Scientist: The starting design is a nanobody against a bacterial LysR substrate-binding domain-containing protein.

Target: MDFRTYRELALTAEPGWGIAFLKQHKYEIYHQTLYWLMDTGLHISKDELYVEQLAGCDIIFCRLHPFRLESFLRSQDIPLYKSDSESRWVLPQPILPYHYRRWRASLIMTSRIQIISAPLMVKR

Starting nanobody: QVQLQQSGGGLVQAGGSLRLSCAASGRGFSGRNTGWFRQAPGKEREFVGGINRLLDTITYADSVRGRFTISRDDAKATVYLQMNSLKPEDTAVYYCATGPSALPVGDERDMRIWGQGTQVTVSS

Here is the predicted structure of the unmutated complex.
């Protein structure tokens, strides 16, 4: 397993779960979990989205104030299981791989068109 | 889950106006893309216009640009299609649809939920 594959697994929750990582007082939400939020209708503005190149892989995430995720999940009647470094919830339905891949490709394309106006974000 | 209810179609003389409504029920309307599509008898369904919620942009097909206007009312969870200067070739069943933001609004394959359709007939 190469480094890219291992890192993608570390950022992806187990099948059937969403995950949000707590970093510097905000949630960071990646990849399939982020897709599920946007597909379910949480409004994410382009200023809250980031695409970072790491070892030849596009890493897609958003940063949200915890209240926004927590309020949205409450409105969906979804319990949130919080810990010191992350929060998790059970997804009501599986994420269809074709739908995720189309969303991922479109978002990466959109970010490249907007790159002139977007600052480079260093993520740690 | 979101459900879409359409209204506002009918018969109108060429040069006239109609406003179509697409009211969403359920959760998650505000963060999703909305598209309008139409299908004339014997033709394939075509994109009319739509709202990209990631970019907050509205896009129109060339055939309707300048004559049709799309707007949103978030309080009523409703999207409108204002059709002015109607022509006989605008005669079709009009559909609204929603899908995740960050996908293109002009590809019907990216839409997840569809309204029931509204007949618009423009007489000469």

How does it sit?

Colleague: Structures and binding outcomes here are all computed, not measured. Numbering is sequential along each chain, not by antibody convention. In the binder's CDR1, Arg27 and Arg32 form salt bridges with target Asp77 and Asp39. CDR2 rests its Leu54 against target Lys46 and Leu49. CDR3 lies along the target helix bearing Arg102 and Trp103.

Scientist: Does changing binder Arg27 to Tyr, Leu54 to Ile and Asp110 to Gly leave affinity intact?

Colleague: No, predicted affinity drops sharply, and no reliable pose emerges. The old side chains provided salt bridges to target Asp77 and Arg102 and packing on Lys46 and Leu49. Tyrosine and glycine cannot form salt bridges, but no single change can be blamed.

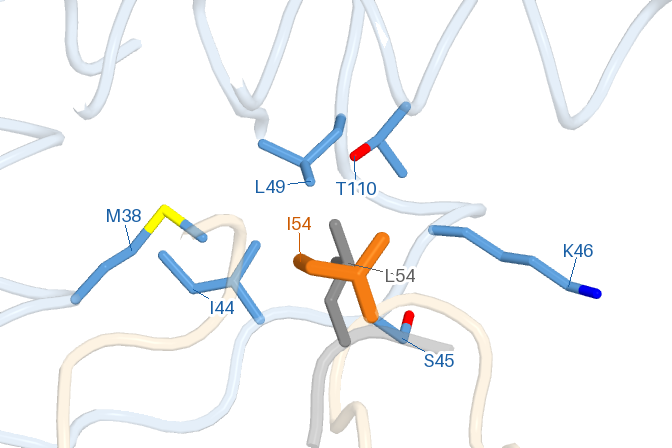
Binder Leu54 to Ile near target Lys46 and Leu49, with the old side chain gray, the new orange and target residues blue. Each close-up shows one of several predicted models, with close polar atoms joined by dashes; the text goes by what most predictions agree on, which may be fewer bonds.

Scientist: Do Gly31 to Thr in CDR1 and Leu103 to Phe in CDR3 loosen the binder's hold?

Colleague: Yes, the modelled hold is far weaker, again without a trustworthy pose. Gly31 shared a backbone hydrogen bond with target Gly41, and Leu103 touched target Arg102 and Trp103. Either larger replacement might crowd the interface.

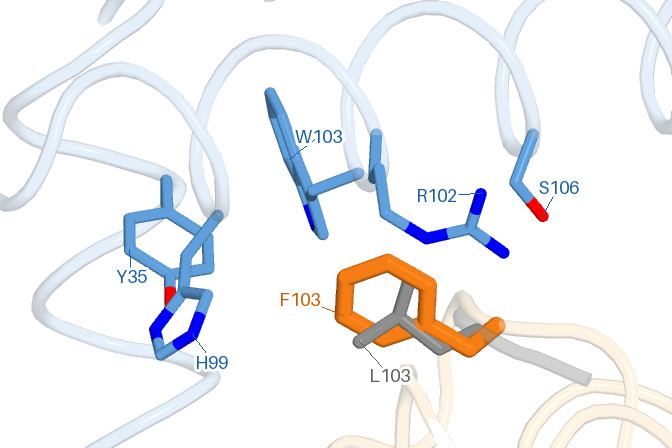
Binder Leu103 to Phe beside target Arg102 and Trp103.

Scientist: Are Leu103 to Thr and Met111 to Tyr, both in CDR3, bad news for binding?

Colleague: No, predicted binding rises, and this becomes the working design. The smaller threonine keeps target Trp103 but leaves Arg102, which binder Arg109 now leans on. Binder Arg112 gains a salt bridge to target Asp39, while binder Ala102 loses its hydrogen bond to Ser106. Neither residue at 111 makes steady contact. The loop may settle better, though the credit cannot be divided.

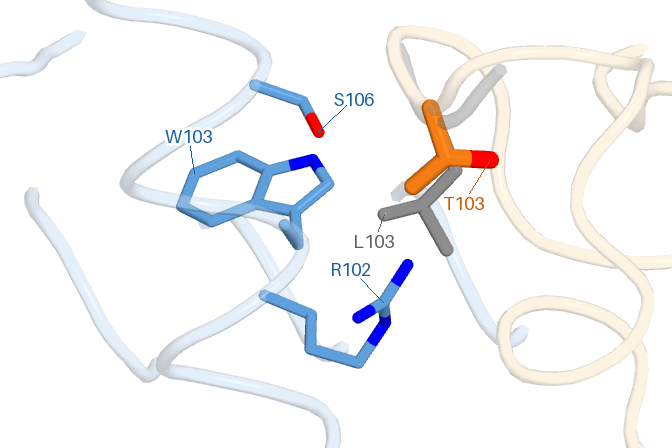
Binder Leu103 to Thr near target Arg102, Trp103 and Ser106.

Scientist: Does affinity survive Pro100 to Met in CDR3?

Colleague: No, computed affinity falls steeply. Proline touched target Tyr35 and Asp39, and methionine also reaches Met38 and Trp103. But binder Thr103 and Arg109 lose their packing on target Trp103 and Arg102, so the long side chain may displace the rest of the loop.

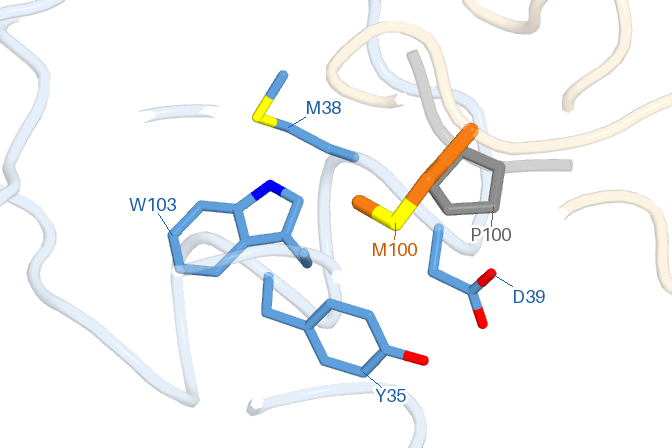
Binder Pro100 to Met among target Tyr35, Met38, Asp39 and Trp103.

Scientist: Does Pro100 to Val weaken the binder's grip?

Colleague: No, the predicted grip is firmer, and valine joins the working design. It reaches the same target residues as methionine without costing contacts elsewhere. A compact, branched side chain apparently fills this largely hydrophobic pocket without disturbing its neighbours.

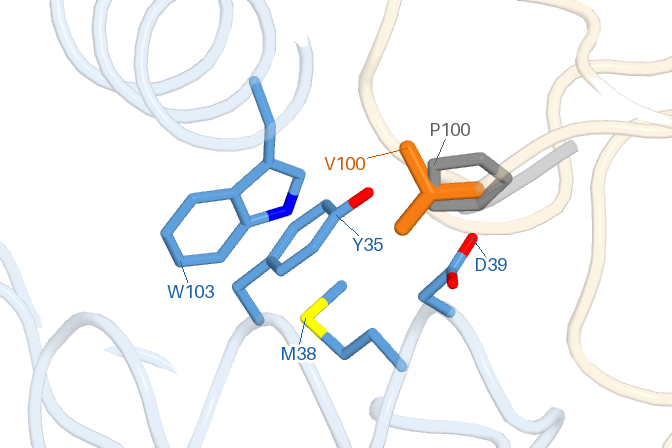
Binder Pro100 to Val among target Tyr35, Met38, Asp39 and Trp103.

Scientist: Are Ala102 to Ser and Arg112 to Asn in CDR3 bad for binding?

Colleague: Yes, predicted binding suffers. Serine keeps alanine's contact with target Leu107 and adds a hydrogen bond to Trp103. Asparagine, however, gives up the salt bridge to target Asp39 and the packing on Leu96 and His99, which plausibly outweighs that gain.

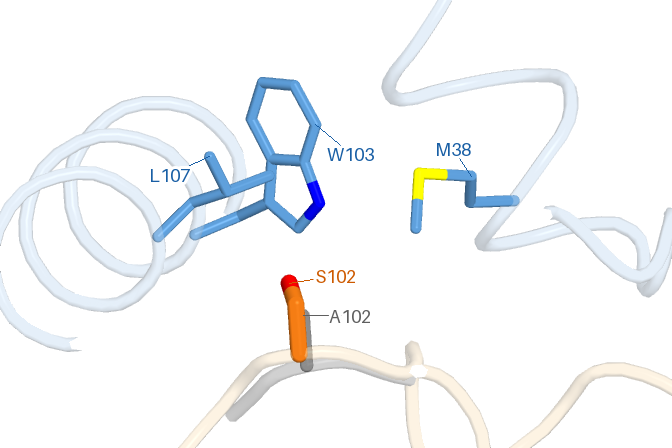
Binder Ala102 to Ser near target Trp103 and Leu107.

Scientist: Is affinity preserved with binder Leu54 to Ala, Val100 to Ala and Arg109 to Lys?

Colleague: No, modelled affinity drops. Ala54 trades packing on target Lys46 and Leu49 for a backbone hydrogen bond to Lys46, and Ala100 no longer reaches target Trp103. Lys109 still touches target Arg102. Lost hydrophobic packing is a likely cause, despite new contacts nearby.

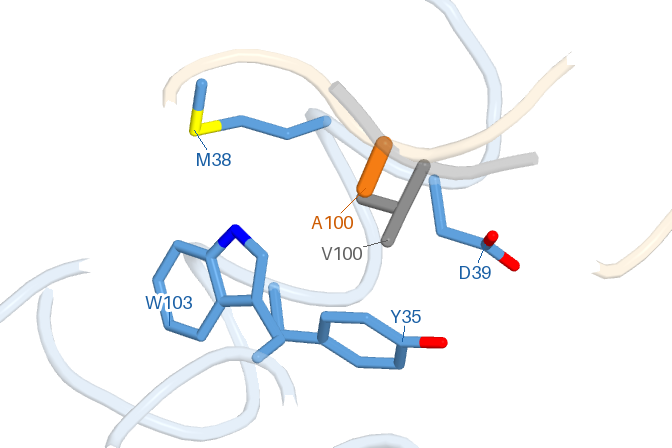
Binder Val100 to Ala among target Tyr35, Met38, Asp39 and Trp103.

Scientist: Do binder Leu55 to Ala, Val100 to Ala and Arg112 to Pro reduce the hold?

Colleague: Yes, the predicted hold is greatly reduced, with no dependable pose. Leu55 only grazed target Lys46 and Thr110, but Val100 filled the pocket and Arg112 paired with target Asp39. Proline removes that charge and may also distort the backbone.

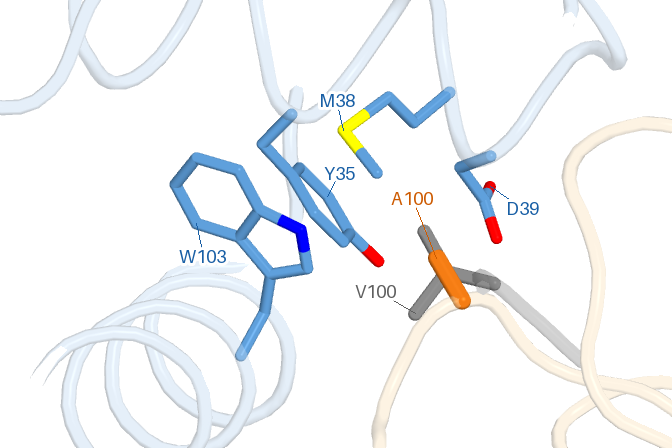
Binder Val100 to Ala beside target Tyr35, Met38, Asp39 and Trp103.

Scientist: Are binder Gly28 to Asn and Val100 to Asn bad news?

Colleague: Yes, computed binding declines. Where glycine only skimmed the target, Asn28 meets its Gly41 and Phe72 and hydrogen-bonds to Gln76. Asn100 hydrogen-bonds to target Asp39 but loses Tyr35 and Trp103. A polar amide probably suits those aromatic rings poorly, though it isn't tested alone.

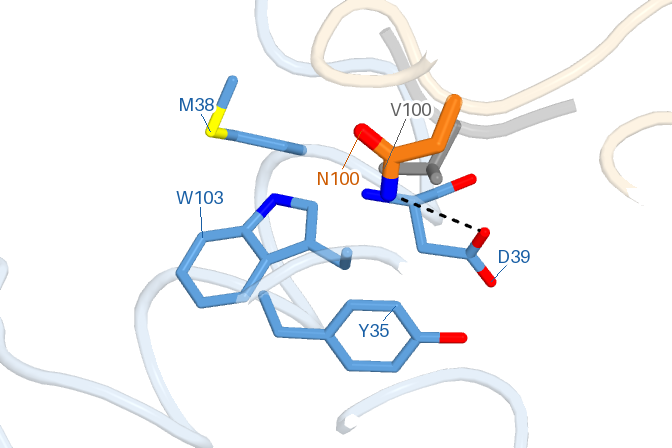
Binder Val100 to Asn among target Tyr35, Met38, Asp39 and Trp103.

Scientist: Does Asp110 to Asn in CDR3 leave affinity intact?

Colleague: Yes, predicted affinity is about the same, and the working design keeps aspartate. The salt bridge to target Arg102 becomes a hydrogen bond, suggesting that a neutral polar partner is enough here.

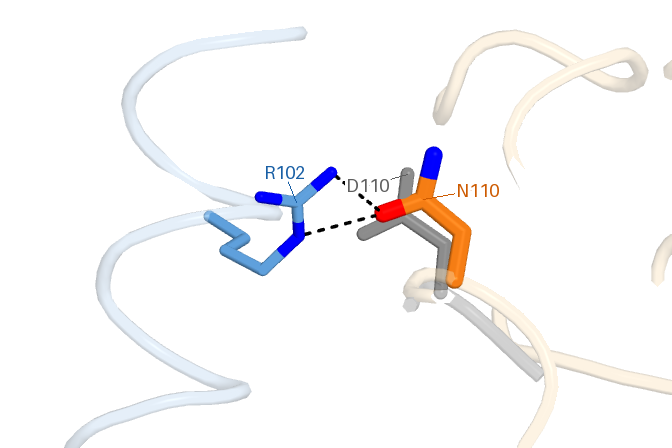
Binder Asp110 to Asn beside target Arg102.

Scientist: Do binder Arg27 to Trp and Leu54 to Gly loosen the hold?

Colleague: Yes, the modelled hold weakens. Tryptophan lies against target Thr40 and Gln76 but loses arginine's salt bridge to Asp77 and hydrogen bond to the Ser75 backbone. Gly54 gains a backbone bond to target Lys46, with no side chain left to pack. Either loss could matter.

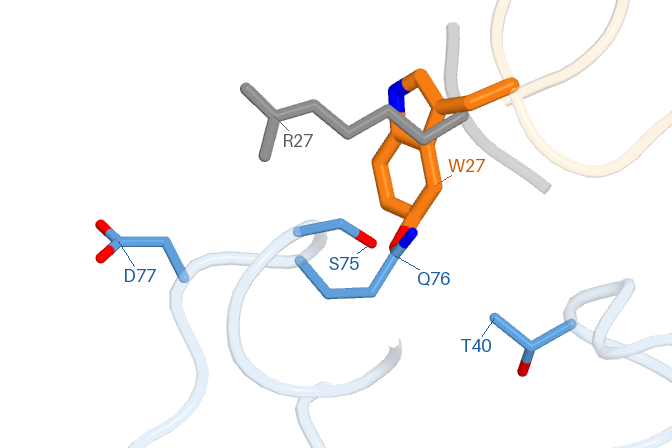
Binder Arg27 to Trp near target Thr40, Ser75, Gln76 and Asp77.

Scientist: Do Ser101 to Gly and Asp110 to Tyr in CDR3 hurt binding?

Colleague: Yes, predicted binding suffers. Glycine, like serine, just brushes target Met38 and Trp103. Tyrosine rests on target Arg102 and Ser106, but Arg102 loses its salt bridges to both binder Asp110 and Asp107. Packing seems a poor substitute for polar partners there.

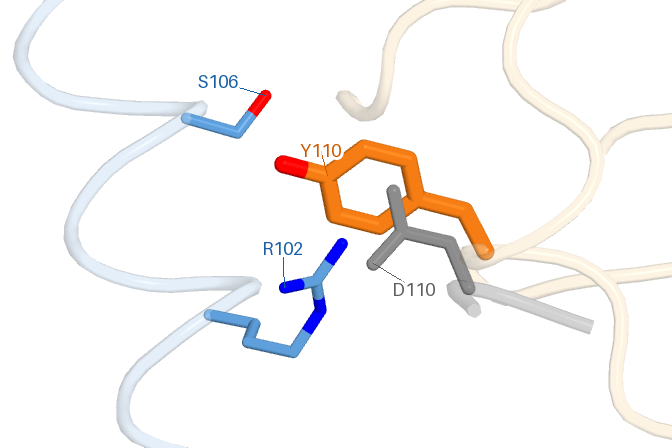
Binder Asp110 to Tyr near target Arg102 and Ser106.

Scientist: Does affinity hold up with binder Arg32 to Phe and Pro104 to Asn?

Colleague: No, computed affinity drops. Phenylalanine still touches target Asp39 and Gly41 but cannot supply arginine's salt bridge and hydrogen bond to Asp39, the likelier cost. Asn104 loses proline's faint contact with target Ser106, and binder Thr103 slips off target Trp103.

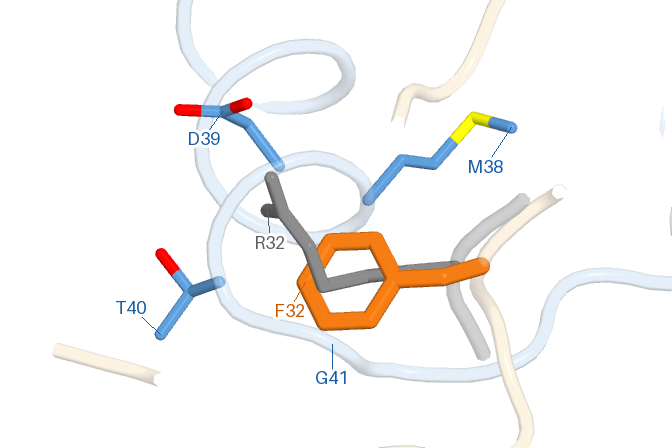
Binder Arg32 to Phe near target Asp39 and Gly41.

Scientist: Do binder Arg32 to Ser and Leu54 to Glu weaken the grip?

Colleague: Yes, the predicted grip is much weaker. Serine makes no lasting contact where arginine held target Asp39. Glutamate might seem a match for target Lys46, yet it hardly reaches it and gives up leucine's packing there and on Leu49.

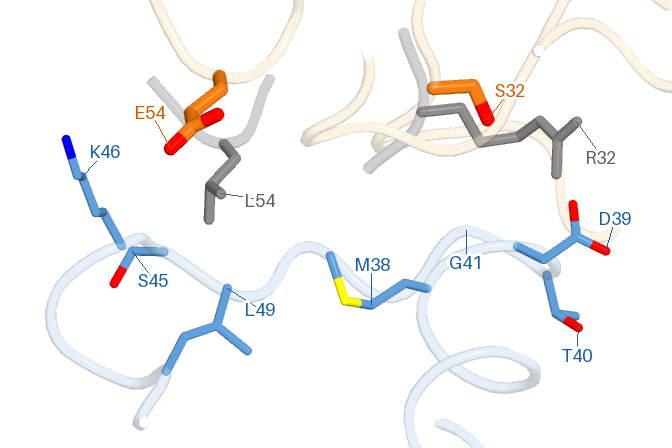
Binder Leu54 to Glu and Arg32 to Ser near target Asp39, Gly41, Lys46 and Leu49.

Scientist: Are Ser101 to Ala, Ala102 to Gly and Asp110 to Asn in CDR3 bad news?

Colleague: No, predicted binding rises, and all three enter the working design. Ala101 adds a light touch on target Leu107, Gly102 eases off that residue, and Asn110 hydrogen-bonds to target Arg102. Binder Leu54 moves from target Leu49 onto Ser45 and Leu107, and binder Thr103 gains Ser106. Since Asn110 alone made little difference, the smaller residues may be letting the loops nestle closer.

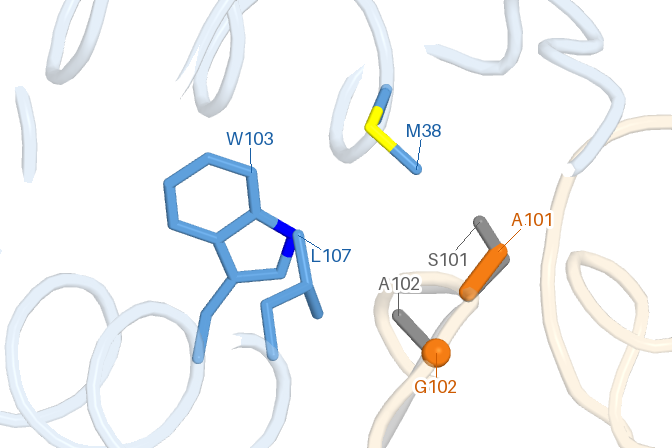
Binder Ala102 to Gly and Ser101 to Ala near target Met38, Trp103 and Leu107.

Scientist: Do Val100 to Pro and Ala101 to Arg in CDR3 leave affinity intact?

Colleague: No, predicted affinity plunges, and no credible pose remains. Valine filled the pocket, while alanine lay lightly against target Met38, Trp103 and Leu107. Proline was tolerated earlier, so bulky, charged arginine is the stronger suspect, although the pair isn't separated.

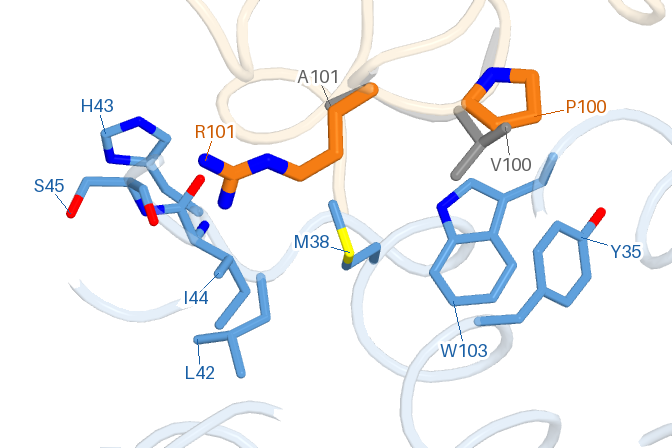
Binder Val100 to Pro and Ala101 to Arg, overlaid on the working design's pose near target Tyr35, Met38 and Trp103.

Scientist: Which design is best overall?

Colleague: The one carrying Pro100 to Val, Ser101 to Ala, Ala102 to Gly, Leu103 to Thr, Asp110 to Asn and Met111 to Tyr, all in CDR3. It is predicted to bind far better than the start, with a confidently modelled interface.

Final nanobody: QVQLQQSGGGLVQAGGSLRLSCAASGRGFSGRNTGWFRQAPGKEREFVGGINRLLDTITYADSVRGRFTISRDDAKATVYLQMNSLKPEDTAVYYCATGVAGTPVGDERNYRIWGQGTQVTVSS

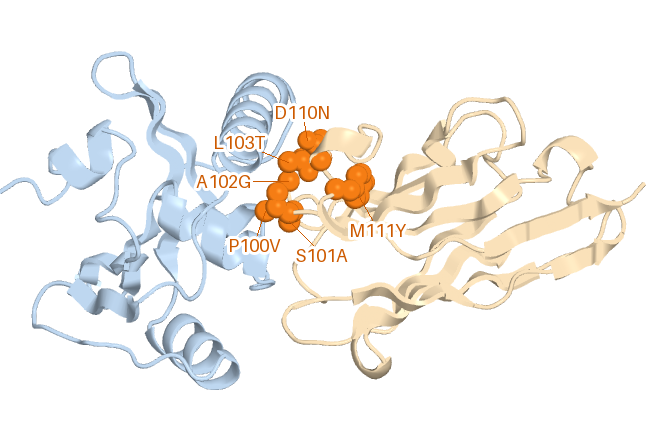
The final complex, with the target pale blue, the binder pale orange and side chains differing from the start as orange spheres.

Scientist: What does this target want from a binder?

Colleague: The clearest preference in the predictions is a compact hydrophobic side chain, valine, at binder position 100, against target Tyr35, Met38, Asp39 and Trp103. They also favor small residues at binder 101 and 102, followed by threonine. Around that core, they favor binder arginines at 27 for target Asp77 and at 32 and 112 for Asp39, plus leucine at 54 against target Lys46. Target Arg102 suits binder Asp107 together with aspartate or asparagine at 110.

They argue against methionine at binder 100 and, less certainly because those changes came in groups, against a polar or undersized residue there, bulk at 101, shrinking or charging Leu54, and replacing the arginines that pair with target aspartates.